The target is a sugar phosphate isomerase/epimerase from Actinomycetes: MSHKNSQVKPPLNRRVLTIGIRADAFAPEDLPPEFATVEELAAQMDRAWPALQAAGIDGEQCRIGLDPDEAEAELRRRFDGHSFGVALIGGGIRNVPENTVLFERIVNVLIDLQPGIRLSFNTHPSNALEALQRWLDR

The starting binder is an antibody Fv: VH: QVQLQQSGPRLVRPSQTLSLTCAISGDSVSSIYARWNWIRQSPSRGLEWLGYTYYFSRWNNDYAVSVKSRITVNPDTSRNQFTLQLNSVTPEDTALYYCARLNMYIILLYWGQGTLVTVSS VL: QSALTQPASVSGSPGQSITISCTGTSSDKVDLDFLSWYQQHPDKAPKVLLYYVSNRVSGVSSRFSGSKSGNTASLTISGLQAEDQADYHCSSRVSGYSLVFGGGTKLTVL

This is the structural model for those sequences.
């Protein structure tokens, strides 16, 4: 269900920032289990972004590590000279309680860098477009 | 590669404490992305989750209601292992005991070899 | 009493497809979106086949597939082979990372 009836303000623009953990930040034992290697996960991530672009999504992909200080630095670099209306925060960050401090840092950095940015959350890798459209179709 | 090696006695008398150890190689017991579990299996009950320990800011535990009053799962960081202690055992605690690593995708990908524990006089 | 119910046994012939069900009870709080399937051969530890209902673990044959409808998850094994004869267990979380297992299903390949 879209957010078109909400009193929350619409996105400031239609540019999207996707935020996900880069493949090489995982120890092999912590990889999503359908991937045998970091290289396989990286290849999947490399395919996902062009698919969103082909569906009309404009923006950038931000791949972060597990360290909150490193993640903040990467986010600040992506916003230097740029703005985004929606940030999509991946499930590996949001749905893993062990990454709570990382998630907290990311949200507060986004609030500082882009007041009014809308946050979007997918529940599965395959529904990122639907998650973004909940905000972009307002 | 993560490997789990179990050790401990195979015969325990009623009313005593069952103690098992699970040694970890290829990972740290302190990994924030792992929960270190004990699971048992018997013909009458199938697979039964008992509990786990994990490190996030501090050491934490969670236990199955059926054993919560009798169970303790403890880490040992110096030996990179974790233990099961089950107090006041009865013959109904006779089972094949496994340790296993639960990951952030809520699956048990790495298991120990299993230890058949008999509780009898 | 398990919060996940499986049939005690299922059988099939080589080359057939079979389905094993795993049903949550209406009074439990089992989240079937996190349901996993394990295969267990005699004298061996369980081996995970699927997680999040339908995601195959690396190296697991595409003959194994999973689905969910309502309060029932299903494991389907197509092209049944002799080595598929084993016990199959479903598992999911009750709250947080606390787990529950189904009672298990013995698959016999005739």

Binder residues carry the prefix HC (heavy chain) or LC (light chain), and residues without a prefix belong to the target. Numbering runs sequentially along each chain and follows no antibody scheme. All structures and outcomes here come from computation, and none reflects a measured affinity.

The site consists mainly of two stretches of loop and helix, F26 to A36 and N95 to N99, with L66 alongside. It mixes acidic side chains (E29, D30, E34, E98) with nonpolar ones (P32, P33, V96, P97). In the starting model, HC R101 forms a salt bridge with D30, and HC R35 forms one with E98. HC Y33 and the CDR-H3 residues HC M104, HC Y105 and HC I107 cover much of the nearby surface, while LC Y51, LC S58 and LC Y97 meet the regions around P33 and P97.

Round 1 introduces HC I32R in CDR-H1, and predicted binding is improved. The isoleucine only rests against E98. The arginine keeps that contact and adds hydrogen bonds to the E98 backbone and to N99, while HC Y110 loses its packing against E29. A long, positively charged hydrogen bond donor plausibly suits this polar, acidic patch better than a hydrocarbon does. The mutation is carried forward.

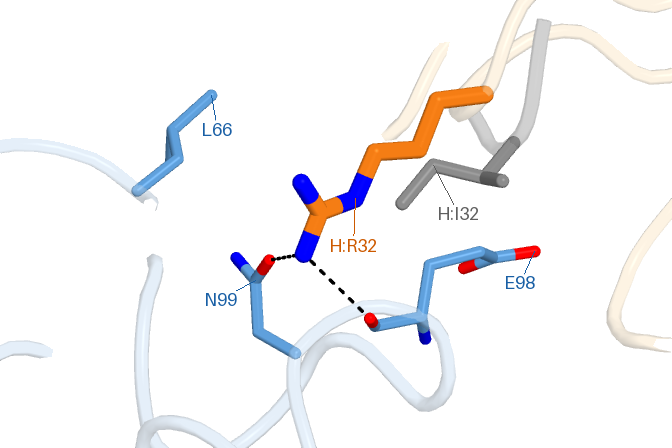
HC I32R is shown with the old side chain in gray, the new one in orange, and target L66, E98 and N99 in blue. Only one of the repeated predictions is pictured each time, with dashes for its possible hydrogen bonds; the discussion ignores those that don't recur across predictions.

With HC R35Y in round 2, predicted binding is greatly reduced. This CDR-H1 arginine pairs with E98, and a neutral tyrosine cannot reproduce that salt bridge. Loss of the charge pair is a likely cause, although the variant cannot be placed reliably on the target, so its contacts are unknown. HC R35 stays.

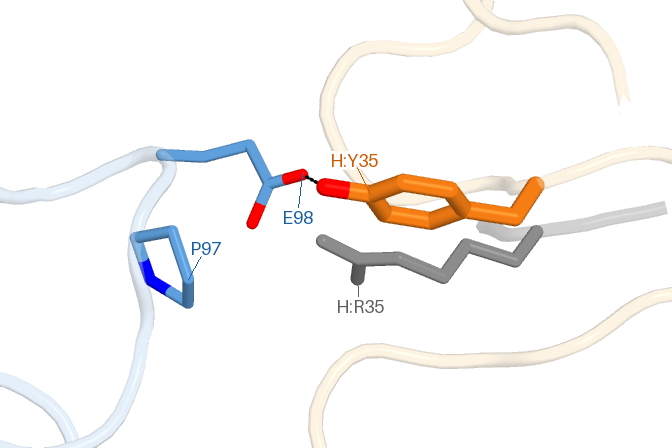
HC R35Y is shown beside target P97 and E98.

Round 3 tests HC M104F in CDR-H3, which reduces predicted binding. In the best design so far, the methionine lies against F26, D30 and V96. Phenylalanine retains F26 and V96 but gives up D30, and the neighboring HC Y105 loses contact with L31. Both side chains are hydrophobic, so the difference may be one of shape, with a flexible chain fitting where a rigid ring does not. The methionine is retained.

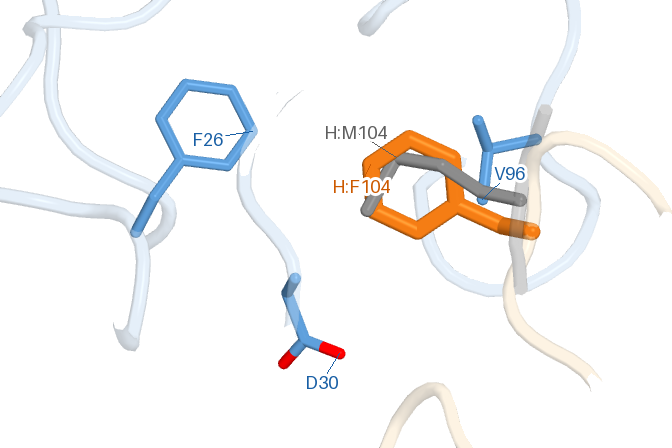
HC M104F is shown with target F26, D30 and V96.

Predicted binding is essentially unchanged by HC R58G in round 4. Neither arginine nor glycine makes a persistent contact with the target from this CDR-H2 position, which is consistent with a side chain outside the interface. The mutation is not adopted.

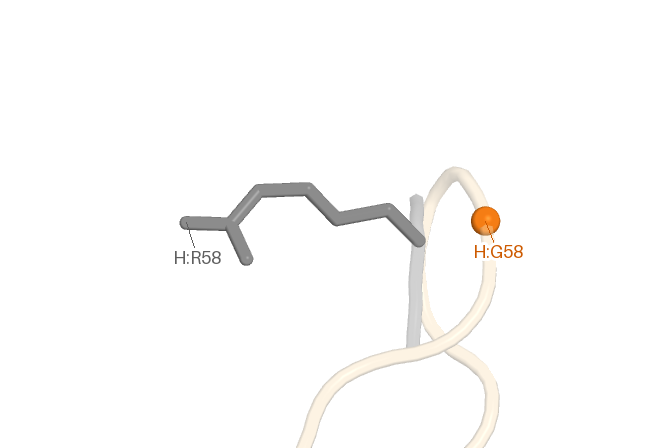
HC R58G is shown with no target residue near enough to be drawn.

In round 5, HC N103K sharply reduces predicted binding. The CDR-H3 asparagine only grazes P33, and the lysine variant yields no dependable model of the complex, so the contacts do not explain the size of the loss. The asparagine may support the shape of the loop, or lysine may be too long for the space. HC N103 is kept.

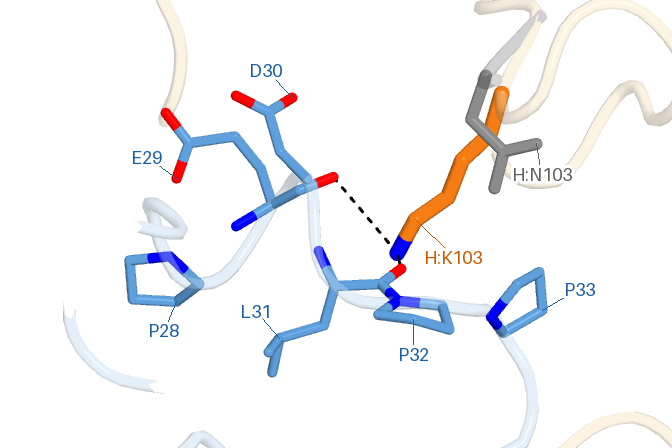
HC N103K is shown against the target stretch from P28 to P33.

Round 6 brings LC N55I in CDR-L2, and predicted binding is improved. Where the asparagine makes only marginal contact with E34 and H124, the isoleucine packs against both and against P125. The adjacent LC S54 also gains a hydrogen bond to H124. A branched nonpolar side chain appears to fill this edge of the interface more fully, and the variant becomes the best design so far.

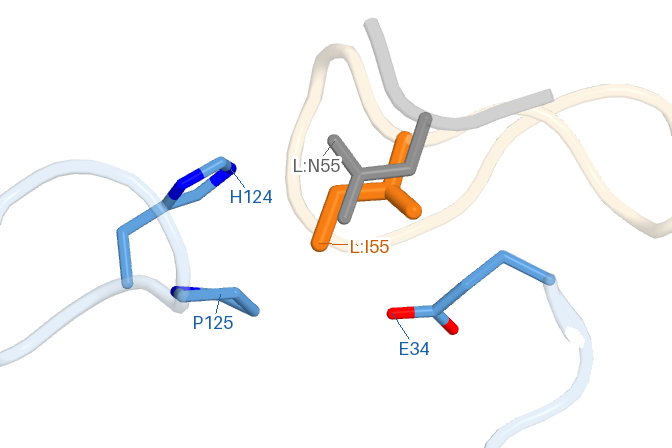
LC N55I is shown with target E34, H124 and P125.

The pair HC R32H/LC V57Y in round 7 leaves predicted binding greatly reduced. Before the change, HC R32 hydrogen bonds to the E98 backbone and N99, and LC V57 in CDR-L2 sits against P33. The variant has no reliably modelled arrangement on the target. Histidine may fall short of the arginine's partners, or tyrosine may crowd P33, but the effects cannot be separated. Neither mutation is kept.

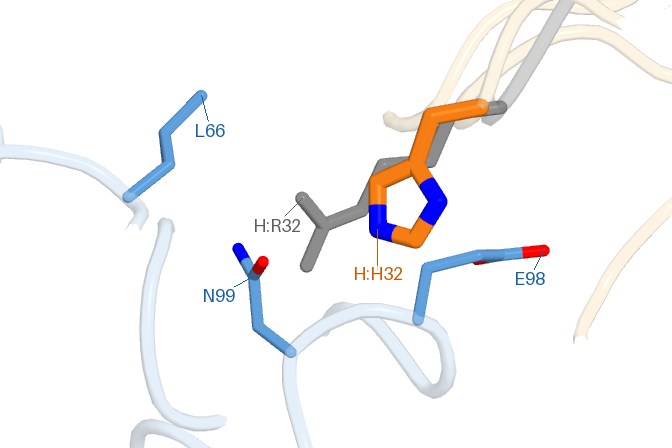
HC R32H is shown with target L66, E98 and N99.

Round 8 makes HC Y33R, and predicted binding is strongly reduced. This CDR-H1 tyrosine spans both stretches of the site, touching D30, L66, V96, E98 and N99 and hydrogen bonding to N99. The arginine variant's placement is too uncertain to interpret. Despite the acidic neighbors, a positive charge probably cannot make up for the broad packing of the ring. The tyrosine remains.

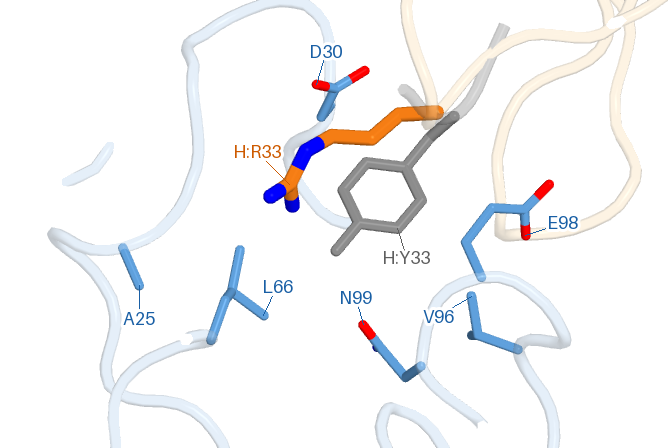
HC Y33R is shown among target A25, D30, L66, V96, E98 and N99.

HC Y110H, in round 9, leaves predicted binding about the same. In the best design so far, this CDR-H3 tyrosine merely brushes E29, and histidine makes no lasting contact, so there seems to be little to lose. The mutation is set aside.

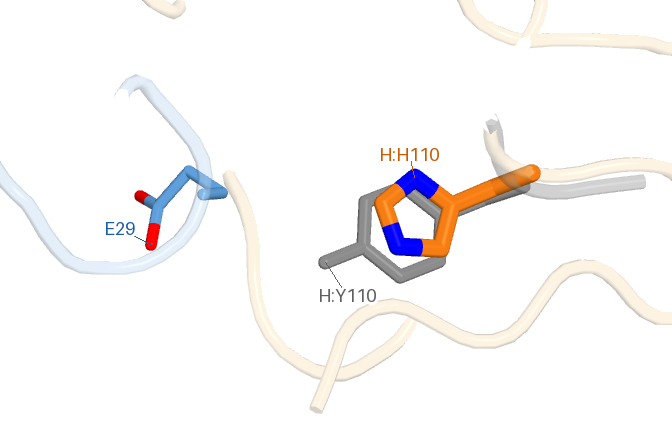
HC Y110H is shown near target E29.

In round 10, predicted binding is effectively unchanged with HC L109Q. The CDR-H3 leucine has no stable contact with the target in this model, and glutamine only just reaches P33, apparently too lightly to matter. The leucine stays.

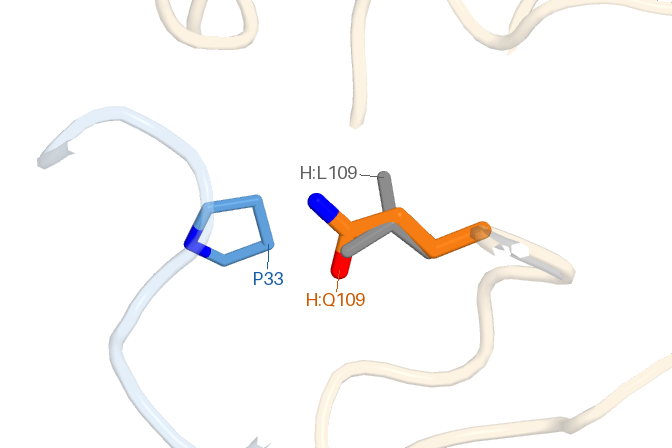
HC L109Q is shown near target P33.

Round 11 combines HC F56K/LC S54T, and predicted binding is improved. In CDR-H2, a phenylalanine lying against E98 gives way to a lysine that forms a salt bridge with it. In CDR-L2, the threonine loses the serine's hydrogen bond to H124 and makes no consistent contact of its own.

The wider interface also shifts. HC M104 gains packing with E98, HC Y105 with V96 and LC F34 with P97, while HC R32 loses its contacts with E98 and N99. The new salt bridge is a plausible source of the gain, but neither mutation is tested alone, so the credit belongs to the pair. Both are carried forward.

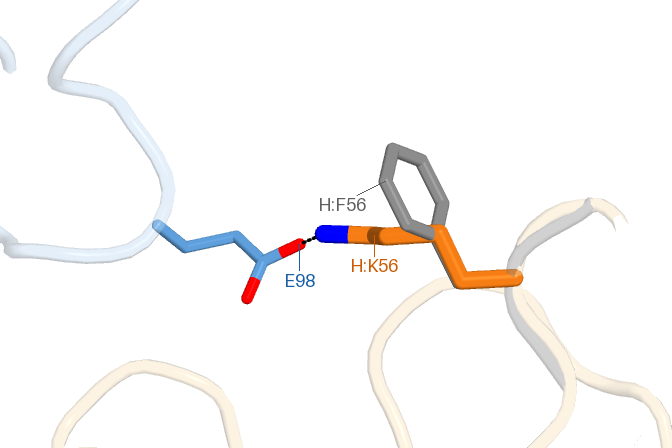
HC F56K is shown with target E98, with the previous binder superimposed on the new pose.

Predicted binding is reduced by LC F34I in round 12. The CDR-L1 phenylalanine packs against P97, which the shorter isoleucine scarcely reaches. LC Y97 also loses its packing with P97, and LC Y51 its packing with E34, although LC Y97 gains a hydrogen bond to E98. Aromatic faces often stack well on proline rings, which may explain the preference. LC F34 is retained.

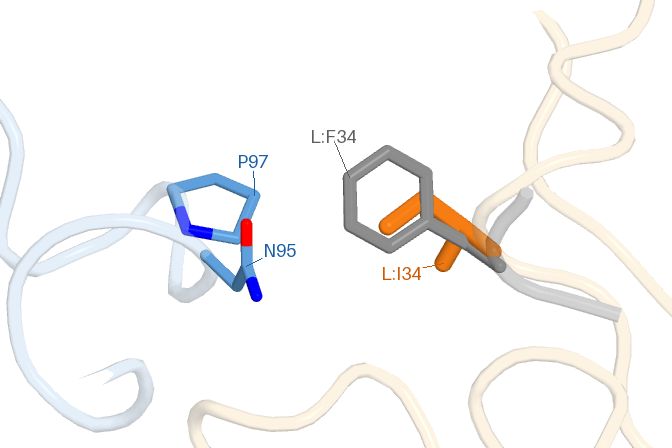
LC F34I is shown with target N95 and P97.

Round 13 applies HC Y105V/LC Y52L, which greatly reduces predicted binding. HC Y105 in CDR-H3 covers P32, P33 and V96, whereas valine keeps only P33. LC Y52 in CDR-L2 lies against N95 and hydrogen bonds to its backbone, whereas leucine only skims T123. Elsewhere, HC M104 trades E98 for F26, LC F34 leaves P97, and LC Y97 loses its hydrogen bond to the E98 backbone. The smaller side chains probably lack the reach of the tyrosines, though each mutation's share of the loss is unknown. Both tyrosines stay.

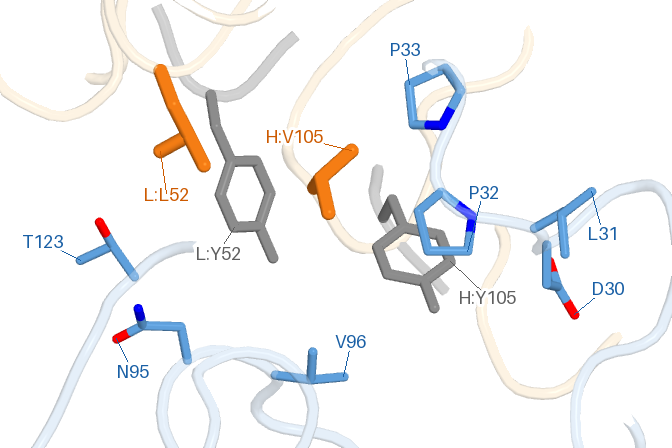
HC Y105V/LC Y52L is shown with target D30 to P33, N95, V96 and T123.

With LC F34N/LC Y51R in round 14, predicted binding is sharply reduced. The asparagine gives up P97 and makes only faint contact with N95. At the framework position LC 51, arginine still touches P33 but replaces the tyrosine's packing and hydrogen bond to E34 with a salt bridge. LC Y52 also loses its hydrogen bond to the N95 backbone. The loss of P97 packing echoes LC F34I, but the arginine may contribute as well, and its salt bridge does not rescue the pair. Neither mutation is adopted.

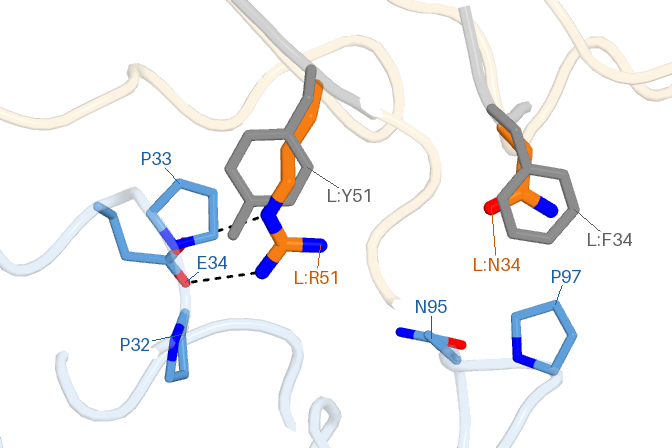
LC F34N/LC Y51R is shown with target P32, P33, E34, N95 and P97.

The best design overall is the round 11 variant, which carries HC I32R/HC F56K/LC S54T/LC N55I: VH: QVQLQQSGPRLVRPSQTLSLTCAISGDSVSSRYARWNWIRQSPSRGLEWLGYTYYKSRWNNDYAVSVKSRITVNPDTSRNQFTLQLNSVTPEDTALYYCARLNMYIILLYWGQGTLVTVSS VL: QSALTQPASVSGSPGQSITISCTGTSSDKVDLDFLSWYQQHPDKAPKVLLYYVTIRVSGVSSRFSGSKSGNTASLTISGLQAEDQADYHCSSRVSGYSLVFGGGTKLTVL

Its predicted binding is greatly improved over the start, and its interface is modelled with confidence.

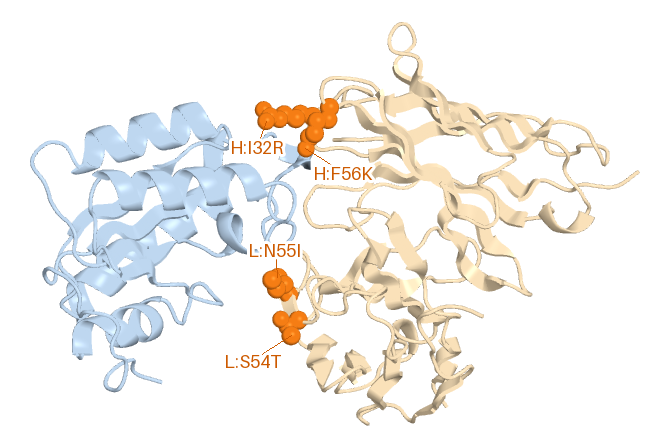
The whole final complex is shown with the target in pale blue, the binder in pale orange, and the side chains that differ from the start as orange spheres.

For this target, the predictions favor positive side chains placed where they can pair with particular acids: HC R35 and HC K56 with E98, and HC R101, which is never varied, with D30. Arginine is also preferred to isoleucine at HC 32, although its contacts do not persist in the final model.

Around these charges, the predictions favor close packing, much of it aromatic. HC Y33 spans D30, L66 and E98, and LC F34 covers P97. The flexible HC M104 fits against D30 and V96, and the branched LC I55 sits by E34. Tyrosines also appear suited to HC 105 over P32, P33 and V96, to LC 51 at P33 and E34, and to LC 52 at N95, though that evidence comes from paired mutations.

The predictions disfavor removing the charge at HC 35, replacing the interface rings with smaller side chains, and putting phenylalanine at HC 104. They also disfavor HC R32H/LC V57Y as a pair, while the changes tried at HC 58, HC 109 and HC 110 make little difference. The acidity of the site does not justify adding positive charge everywhere: arginine at HC 33 and lysine at HC 103 both greatly reduce predicted binding, so tyrosine and asparagine, respectively, remain favored there.